The target is a CAP-Gly domain-containing protein, and the site is a surface of strands and loops bordered by a helix. The binder is a nanobody, which reaches it with three loops, CDR1 to CDR3.

Target sequence: MGKYNPEEAARREAEKKREEEEEENAVKKIAVNDRCLVSVPGQPVRKGQVMYVGKTEFKPGWWVGIKYDEPMGKNDGTVAGKQYFSCAPKYGGFVKPIHVEVGDFPEDDDLGLDDEL

Starting nanobody: DVQLVESGGGSVQAGGSLRLSCAASGKTFGIGTMGWFRQAPGKEREGVAAGSTTSSRTYYADSVKGRFTVSLDNAENTVYLQMNSLKPEDTALYYCAASRYGLPQAFDPRYIDYWGQGTQVTVSS

Predicted structure:
């Protein structure tokens, strides 16, 4: 029979608070319009643009909203009826700040006018 | 950094209208929300209206819904506040504000990165 353990409950609450503080510090390095690389374990690396930095109603903690350069996301910036940013369908996604690297990640040239026709 | 310059304040009779403007200059890259706060004498600064720079989402204090409209011109880095049906209780110093964060965090003064110096709005009965 499982039972409540006050010491374990207090430890979990402290860990959740520490996690949120770490996320808040991480988002200070991320700004709207930053170019970024998104690296989620088990998924391809994706390039995109930061469109949102903040908390959300769908899950606790700090989140980063990304507009990917290709349709490799899950949404259009709206999740469960709440709009956080706007983009084309399937180009938007939300990830934890630890998966976002901001930097000089320019968008690739599609038609390759510099390469060939 | 970012500098915010408000204009458009003044004195009007109750029921009148005013339009506030705020232009942002400097390193405006990274601003996710622009908006307006106000502070009446003896009261704490409170959020009035704000808009997202990356969507059409806006957010209003209950006391101004239906009377005030916030709008953003991202090309000019400018936020406006159209204030209609003004009441004496709207009298306050109005501050332009900008935040890296989205809403509703950016409606809390603790999450504002840049403040303007304020423009006075006075509504007489």

Numbering runs sequentially along each chain, without an antibody scheme. The site includes the target's Met51 to Gly54 strand, Lys55 to Glu57, Trp62, the Lys82 to Ser86 loop and parts of Glu24 to Asp34. All structures and outcomes here are model predictions, so experiments could tell a different story. Each mutant is made from, and compared with, the best design so far, called the parent sequence.

Q: What happens with arginine in place of Tyr101 and aspartate in place of Leu103 in CDR3? The tyrosine rests against target Val53 and Trp62, and the leucine's backbone hydrogen-bonds to target Tyr52.

A: Predicted affinity decreases sharply, and no reliable binding arrangement emerges. A charge may suit the nonpolar Val53 and Trp62 poorly, though either change could be responsible.

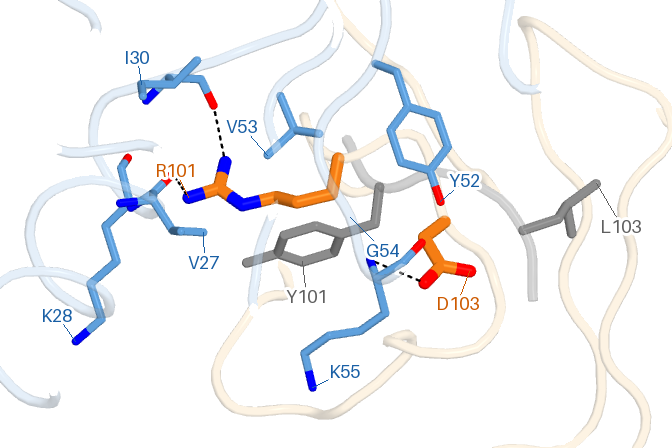
Arginine in place of Tyr101 and aspartate in place of Leu103 near target Tyr52 and Val53, with old side chains gray, new ones orange and target residues blue. Throughout, dashed lines are the polar contacts of just the one model drawn; the text counts only contacts that most of the models share.

Q: How does the binder fare with aspartate in place of Gly30 and lysine in place of Tyr101? Gly30 shares a backbone hydrogen bond with target Val32, while Tyr101 contacts target Val53 and Trp62.

A: It underperforms badly in silico, with no dependable placement. Both changes bring charge toward nonpolar residues, which is plausibly costly.

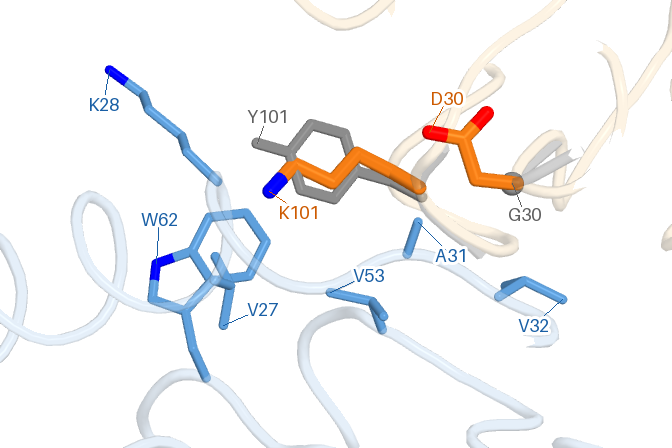
Aspartate in place of Gly30 and lysine in place of Tyr101, overlaid on the parent pose near target Val32, Val53 and Trp62.

Q: What about lysine in place of Thr54 and serine in place of Arg100? The binder's threonine touches target Met51 and hydrogen-bonds to the backbones of Met51 and Ser86; its arginine bonds to the backbone of target Lys28.

A: Predicted binding is greatly reduced, and the complex becomes uncertain. Lysine may be too long for threonine's spot, or serine too short to reach Lys28.

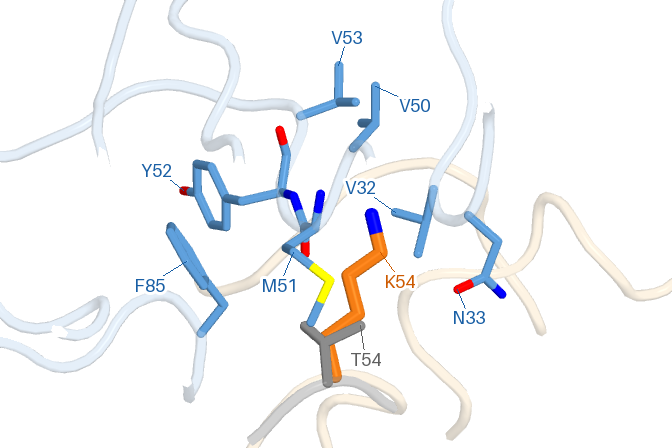
Lysine in place of Thr54, overlaid on the parent pose near target Met51 and Phe85.

Q: What follows from glycine in place of Tyr101, the binder's contact with target Val53 and Trp62?

A: Predicted affinity decreases steeply, leaving no trustworthy pose. Since this lone change adds no charge, losing the ring's packing, or loosening the loop, appears to be enough.

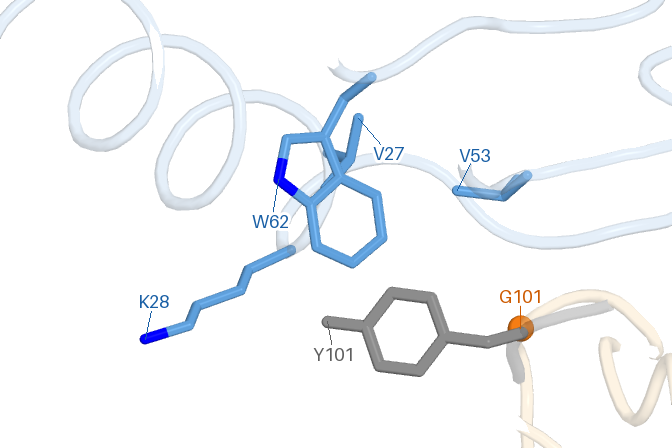
Glycine in place of Tyr101, overlaid on the parent pose near target Val53 and Trp62.

Q: In CDR2, Ser55 lies against target Gln83 and Phe85. What does valine in place of Ser55 do?

A: This mutant underperforms by a wide margin in silico and cannot be placed with confidence. Although a nonpolar group might seem to suit Phe85, branched valine may crowd this loop.

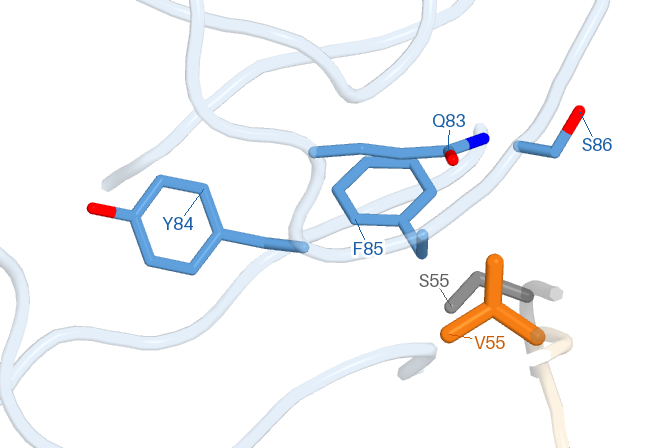
Valine in place of Ser55, beside target Gln83 and Phe85.

Q: Suppose the binder has phenylalanine in place of Ser56 and aspartate in place of Gly102. Ser56 hydrogen-bonds to target Gln83, and Gly102 pairs backbone to backbone with target Val53. What results?

A: Predicted binding is much reduced, with no clear docking geometry. Phenylalanine lacks serine's hydrogen-bonding hydroxyl, and a side chain at 102 may obstruct the backbone pairing.

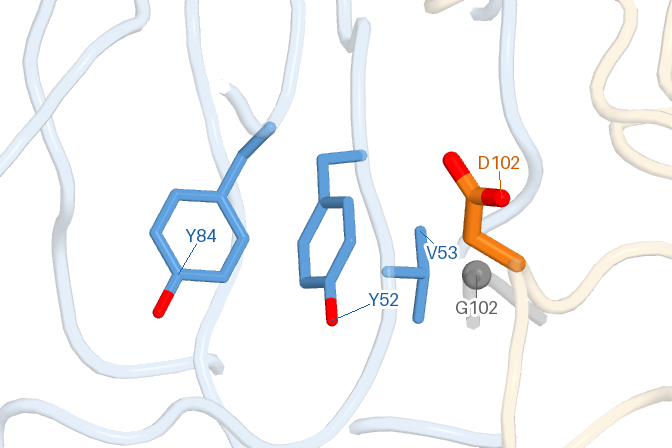
Aspartate in place of Gly102, near target Tyr52, Val53 and Tyr84.

Q: Ser52 in CDR2 only grazes target Tyr84. What is the effect of leucine in place of Ser52?

A: Predicted affinity increases, and this mutant becomes the parent sequence. Leu52 nestles against target Tyr52 and Tyr84, while binder Gln105 gains contact with target Gly54. The larger nonpolar side chain probably fills space beside the two rings that serine leaves empty.

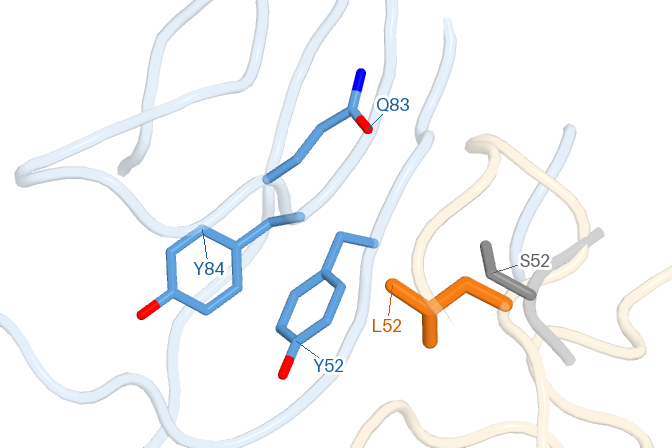
Leucine in place of Ser52, beside target Tyr52 and Tyr84.

Q: What comes of tyrosine in place of both Ser55 and Gly102? In the parent sequence, the serine touches target Gln83 and Phe85, and the glycine bonds to the backbone of target Val53.

A: The mutant underperforms severely in silico, and its position is unresolved. Either ring could be too bulky where the chains approach closely.

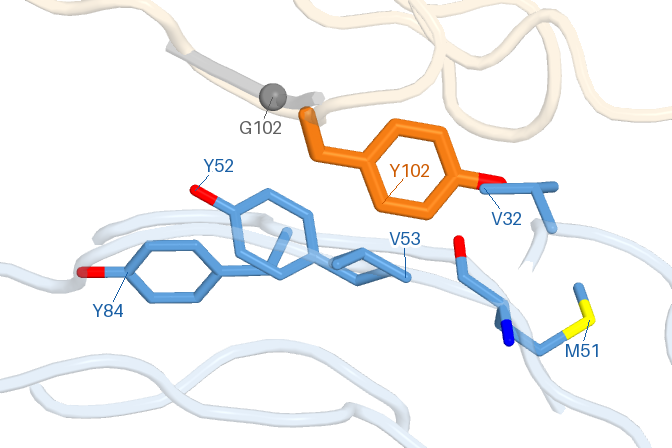
Tyrosine in place of Gly102, overlaid on the parent pose near target Tyr52, Val53 and Tyr84.

Q: Binder Arg100 hydrogen-bonds to the backbone of target Lys28. How does tryptophan in place of Arg100 compare?

A: There is a large decrease in predicted affinity, and no credible pose. A rigid ring probably cannot reproduce the reach of arginine's flexible hydrogen-bond donor.

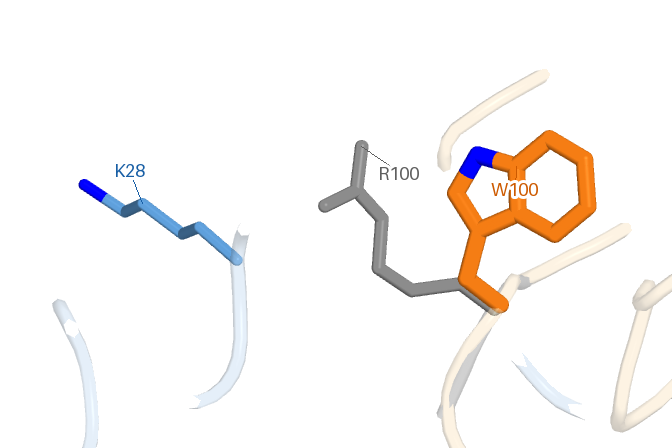
Tryptophan in place of Arg100, overlaid on the parent pose near target Lys28.

Q: Binder Leu103 bonds through its backbone to target Tyr52. What happens with phenylalanine in place of Leu103?

A: Predicted binding is essentially unchanged, so the parent sequence stays. The bond survives, suggesting that the backbone matters more here than the side chain. Binder Ser55 gains a hydrogen bond to the backbone of target Gln83 and binder Arg57 meets target Lys82, while binder Gln105 leaves target Gly54.

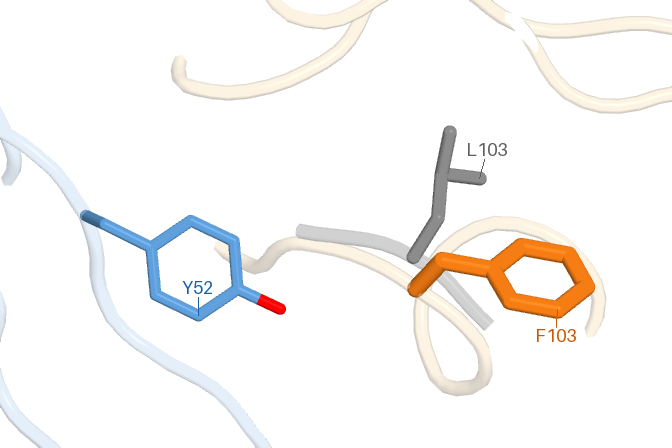
Phenylalanine in place of Leu103, beside target Tyr52.

Q: What about phenylalanine in place of Leu52 with tryptophan in place of Gly102? The binder's leucine contacts target Tyr52 and Tyr84, and its glycine pairs with target Val53.

A: Predicted binding is strongly reduced, without a reliable arrangement. Tryptophan may block the backbone approach, although crowding by phenylalanine is also possible.

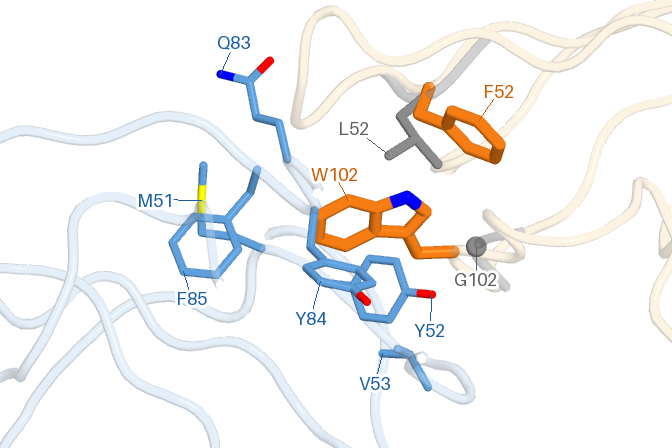
Phenylalanine in place of Leu52 and tryptophan in place of Gly102, overlaid on the parent pose near target Tyr52, Val53 and Tyr84.

Q: And phenylalanine in place of Leu52 with threonine in place of Tyr101? These binder positions meet target Tyr52 and Tyr84, and target Val53 and Trp62, respectively.

A: In silico the pair underperforms heavily, and its contacts are too uncertain to read. Excess bulk at 52, too little at 101, or both could explain it.

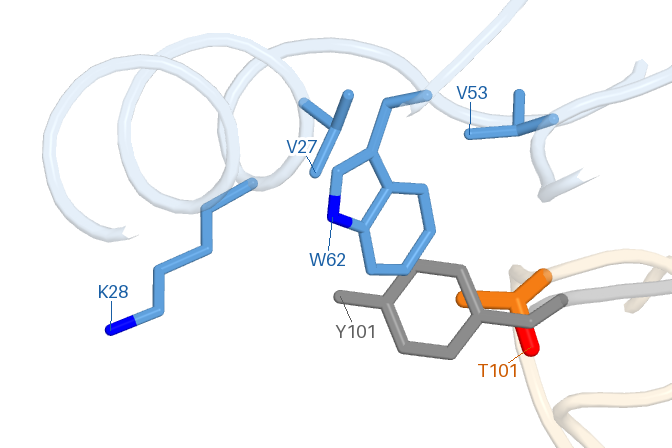
Threonine in place of Tyr101, near target Val27, Val53 and Trp62.

Q: Gly32 in CDR1 lightly brushes target Val32. What does tyrosine in place of Gly32 bring?

A: Predicted affinity decreases greatly, with no convincing complex. The original contact is too slight to explain this; perhaps the loop needs glycine's small size or backbone freedom.

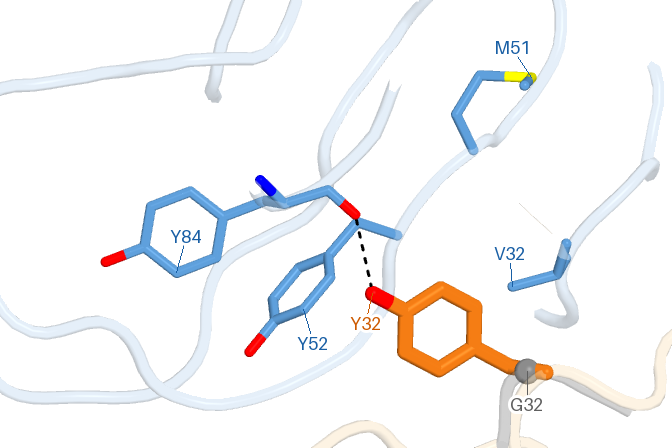
Tyrosine in place of Gly32, near target Val32, Met51 and Tyr84.

Q: How does threonine in place of Tyr101 behave alone, where the binder's ring covers target Val53 and Trp62?

A: Predicted binding is sharply reduced. Thr101 keeps Val53 but misses Trp62. Binder Phe29 also loses target Asp34, and binder Leu103 and Gln105 lose their hydrogen bonds to target Tyr52 and Lys55. The tyrosine thus seems to steady the wider interface.

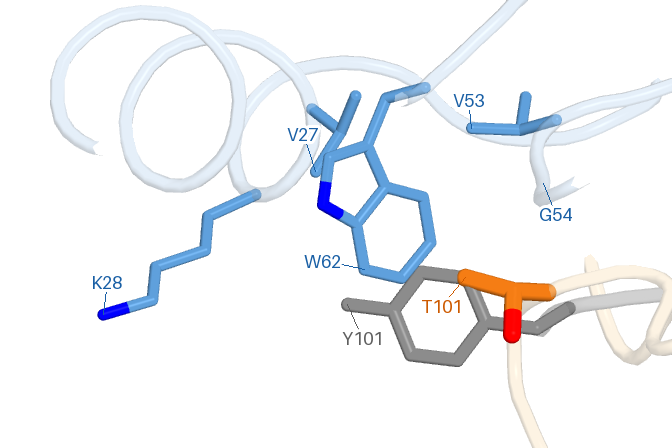
Threonine in place of Tyr101, near target Val53, Gly54 and Trp62.

Q: What results from histidine in place of Phe29 and valine in place of Gln105? Binder Phe29 lies on target Asn33 and Asp34. Binder Gln105 touches target Gly54, Lys55 and Trp62 and hydrogen-bonds to the Lys55 backbone.

A: The mutant outperforms the parent sequence in silico, and both changes carry forward. His29 keeps Asn33 and hydrogen-bonds to Asp34. Val105 gives up glutamine's hydrogen bond but still meets Lys55 and Trp62, and a close approach between positively charged binder Arg57 and target Lys82 disappears. Histidine plausibly suits its polar neighbours, and valine the tryptophan ring, but their contributions cannot be separated.

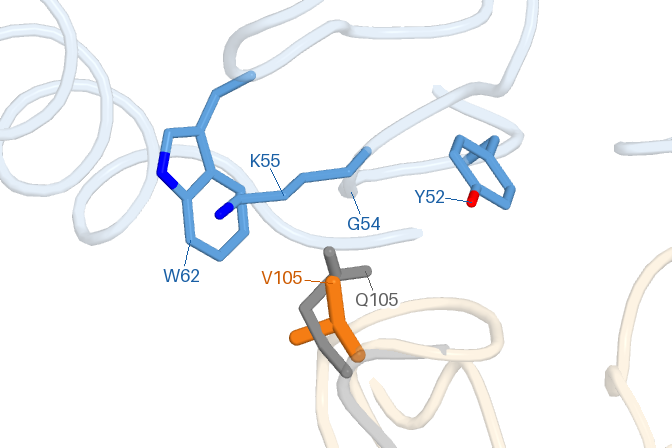
Valine in place of Gln105, near target Gly54, Lys55 and Trp62.

Q: Neither Pro104 nor Phe107 in CDR3 makes lasting contact with the target. What happens with leucine in place of each?

A: Predicted binding is improved, and both leucines join the parent sequence. Leu104 lies along target Lys55, Thr56 and Glu57, while Leu107 finds no steady partner. Binder Arg57 forms a salt bridge with target Glu57, though it also presses against the like-charged target Lys82, and binder Leu103 loses its bond to target Tyr52. The added packing and salt bridge may help, as may an indirect effect of Leu107.

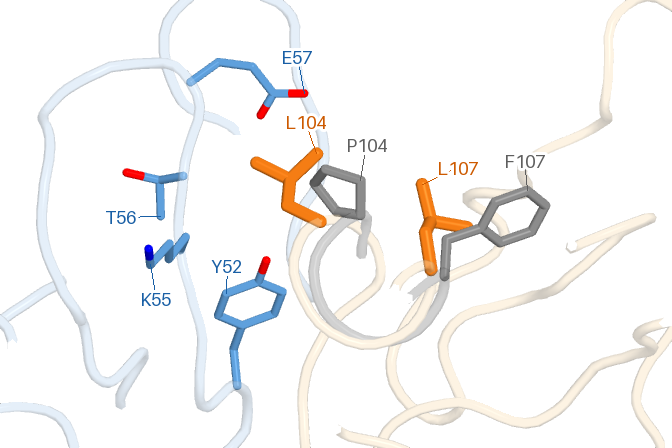
Leucine in place of Pro104 and Phe107, shown with target Lys55, Thr56 and Glu57.

Q: How do leucine in place of His29 and valine in place of Thr54 fare? Binder His29 touches target Asn33 and bonds to Asp34. Binder Thr54 contacts target Met51 and Phe85 and bonds to the Met51 and Ser86 backbones.

A: Predicted affinity decreases substantially. Leu29 makes only a backbone bond to Asn33, and Val54 merely skims its neighbours. Binder Gly30, Leu52 and Ser55 lose their links to target Val32, Tyr84 and Phe85, respectively. Valine resembles threonine without the hydroxyl, so lost hydrogen bonding at 54, at 29 or at both is a likely cause.

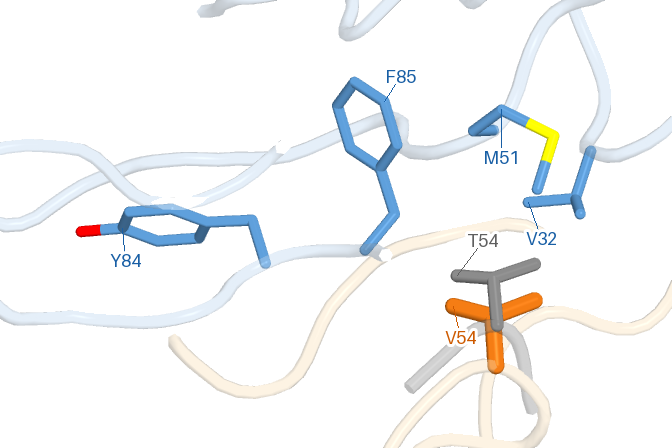
Valine in place of Thr54, near target Met51, Tyr84 and Phe85.

Q: What about glycine in place of Ser55 and proline in place of Leu104? The binder's serine meets target Gln83 and Phe85, and its leucine spans target Lys55 to Glu57.

A: Predicted binding is about the same, and neither change is kept. Gly55 makes only glancing contact and Pro104 nothing steady. The Arg57 salt bridge goes, along with some packing by binder Leu52 and Thr54. New backbone bonds, from binder Ser56 and Arg57 to target Gln83 and from binder Leu103 to target Tyr52, may compensate.

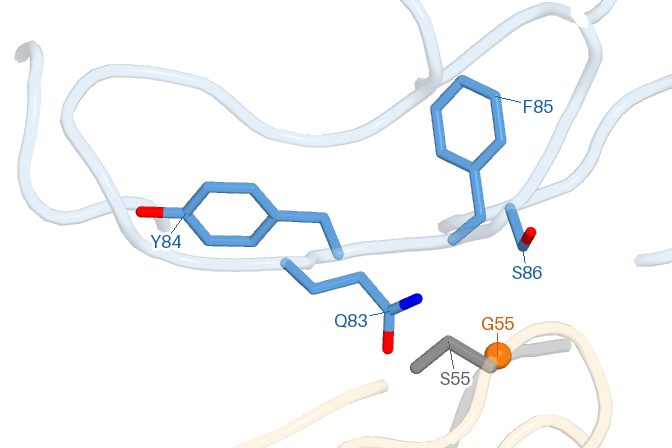
Glycine in place of Ser55, near target Gln83, Phe85 and Ser86.

The best design overall carries His29, Leu52, Leu104, Val105 and Leu107. It far outperforms the starting nanobody in silico, with a confidently modelled interface.

Final sequence: DVQLVESGGGSVQAGGSLRLSCAASGKTHGIGTMGWFRQAPGKEREGVAAGLTTSSRTYYADSVKGRFTVSLDNAENTVYLQMNSLKPEDTALYYCAASRYGLLVALDPRYIDYWGQGTQVTVSS

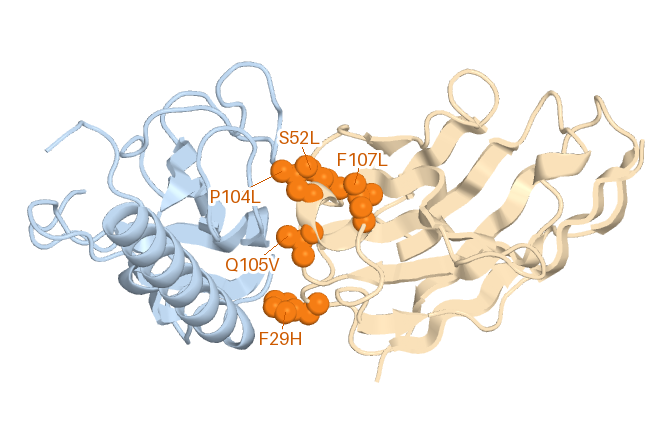
The final complex, with the target pale blue, the binder pale orange and side chains that differ from the start as orange spheres.

For this target, the predictions favor nonpolar packing against its aromatic residues. That means tyrosine at binder position 101, which finally contacts target Val27, Val53 and Trp62, and leucine at 52 against target Tyr52 and Tyr84. Valine at 105 and leucine at 104 extend the packing along target Gly54 to Glu57, though neither is tested alone and Leu104 appears dispensable in at least one setting.

They also favor hydrogen-bonding side chains on the binder: Arg100 for the target's Lys28 backbone and, judging from paired changes, Thr54 for its Met51 backbone, His29 for its Asp34 and Ser56 for its Gln83. Binder position 103 accepts leucine or phenylalanine. The predictions argue against small or charged residues at binder position 101, tryptophan at 100, and added bulk at 32 or 55. Glycine looks safest at 30 and 102, where the two backbones bond directly, although that evidence also comes only from paired changes.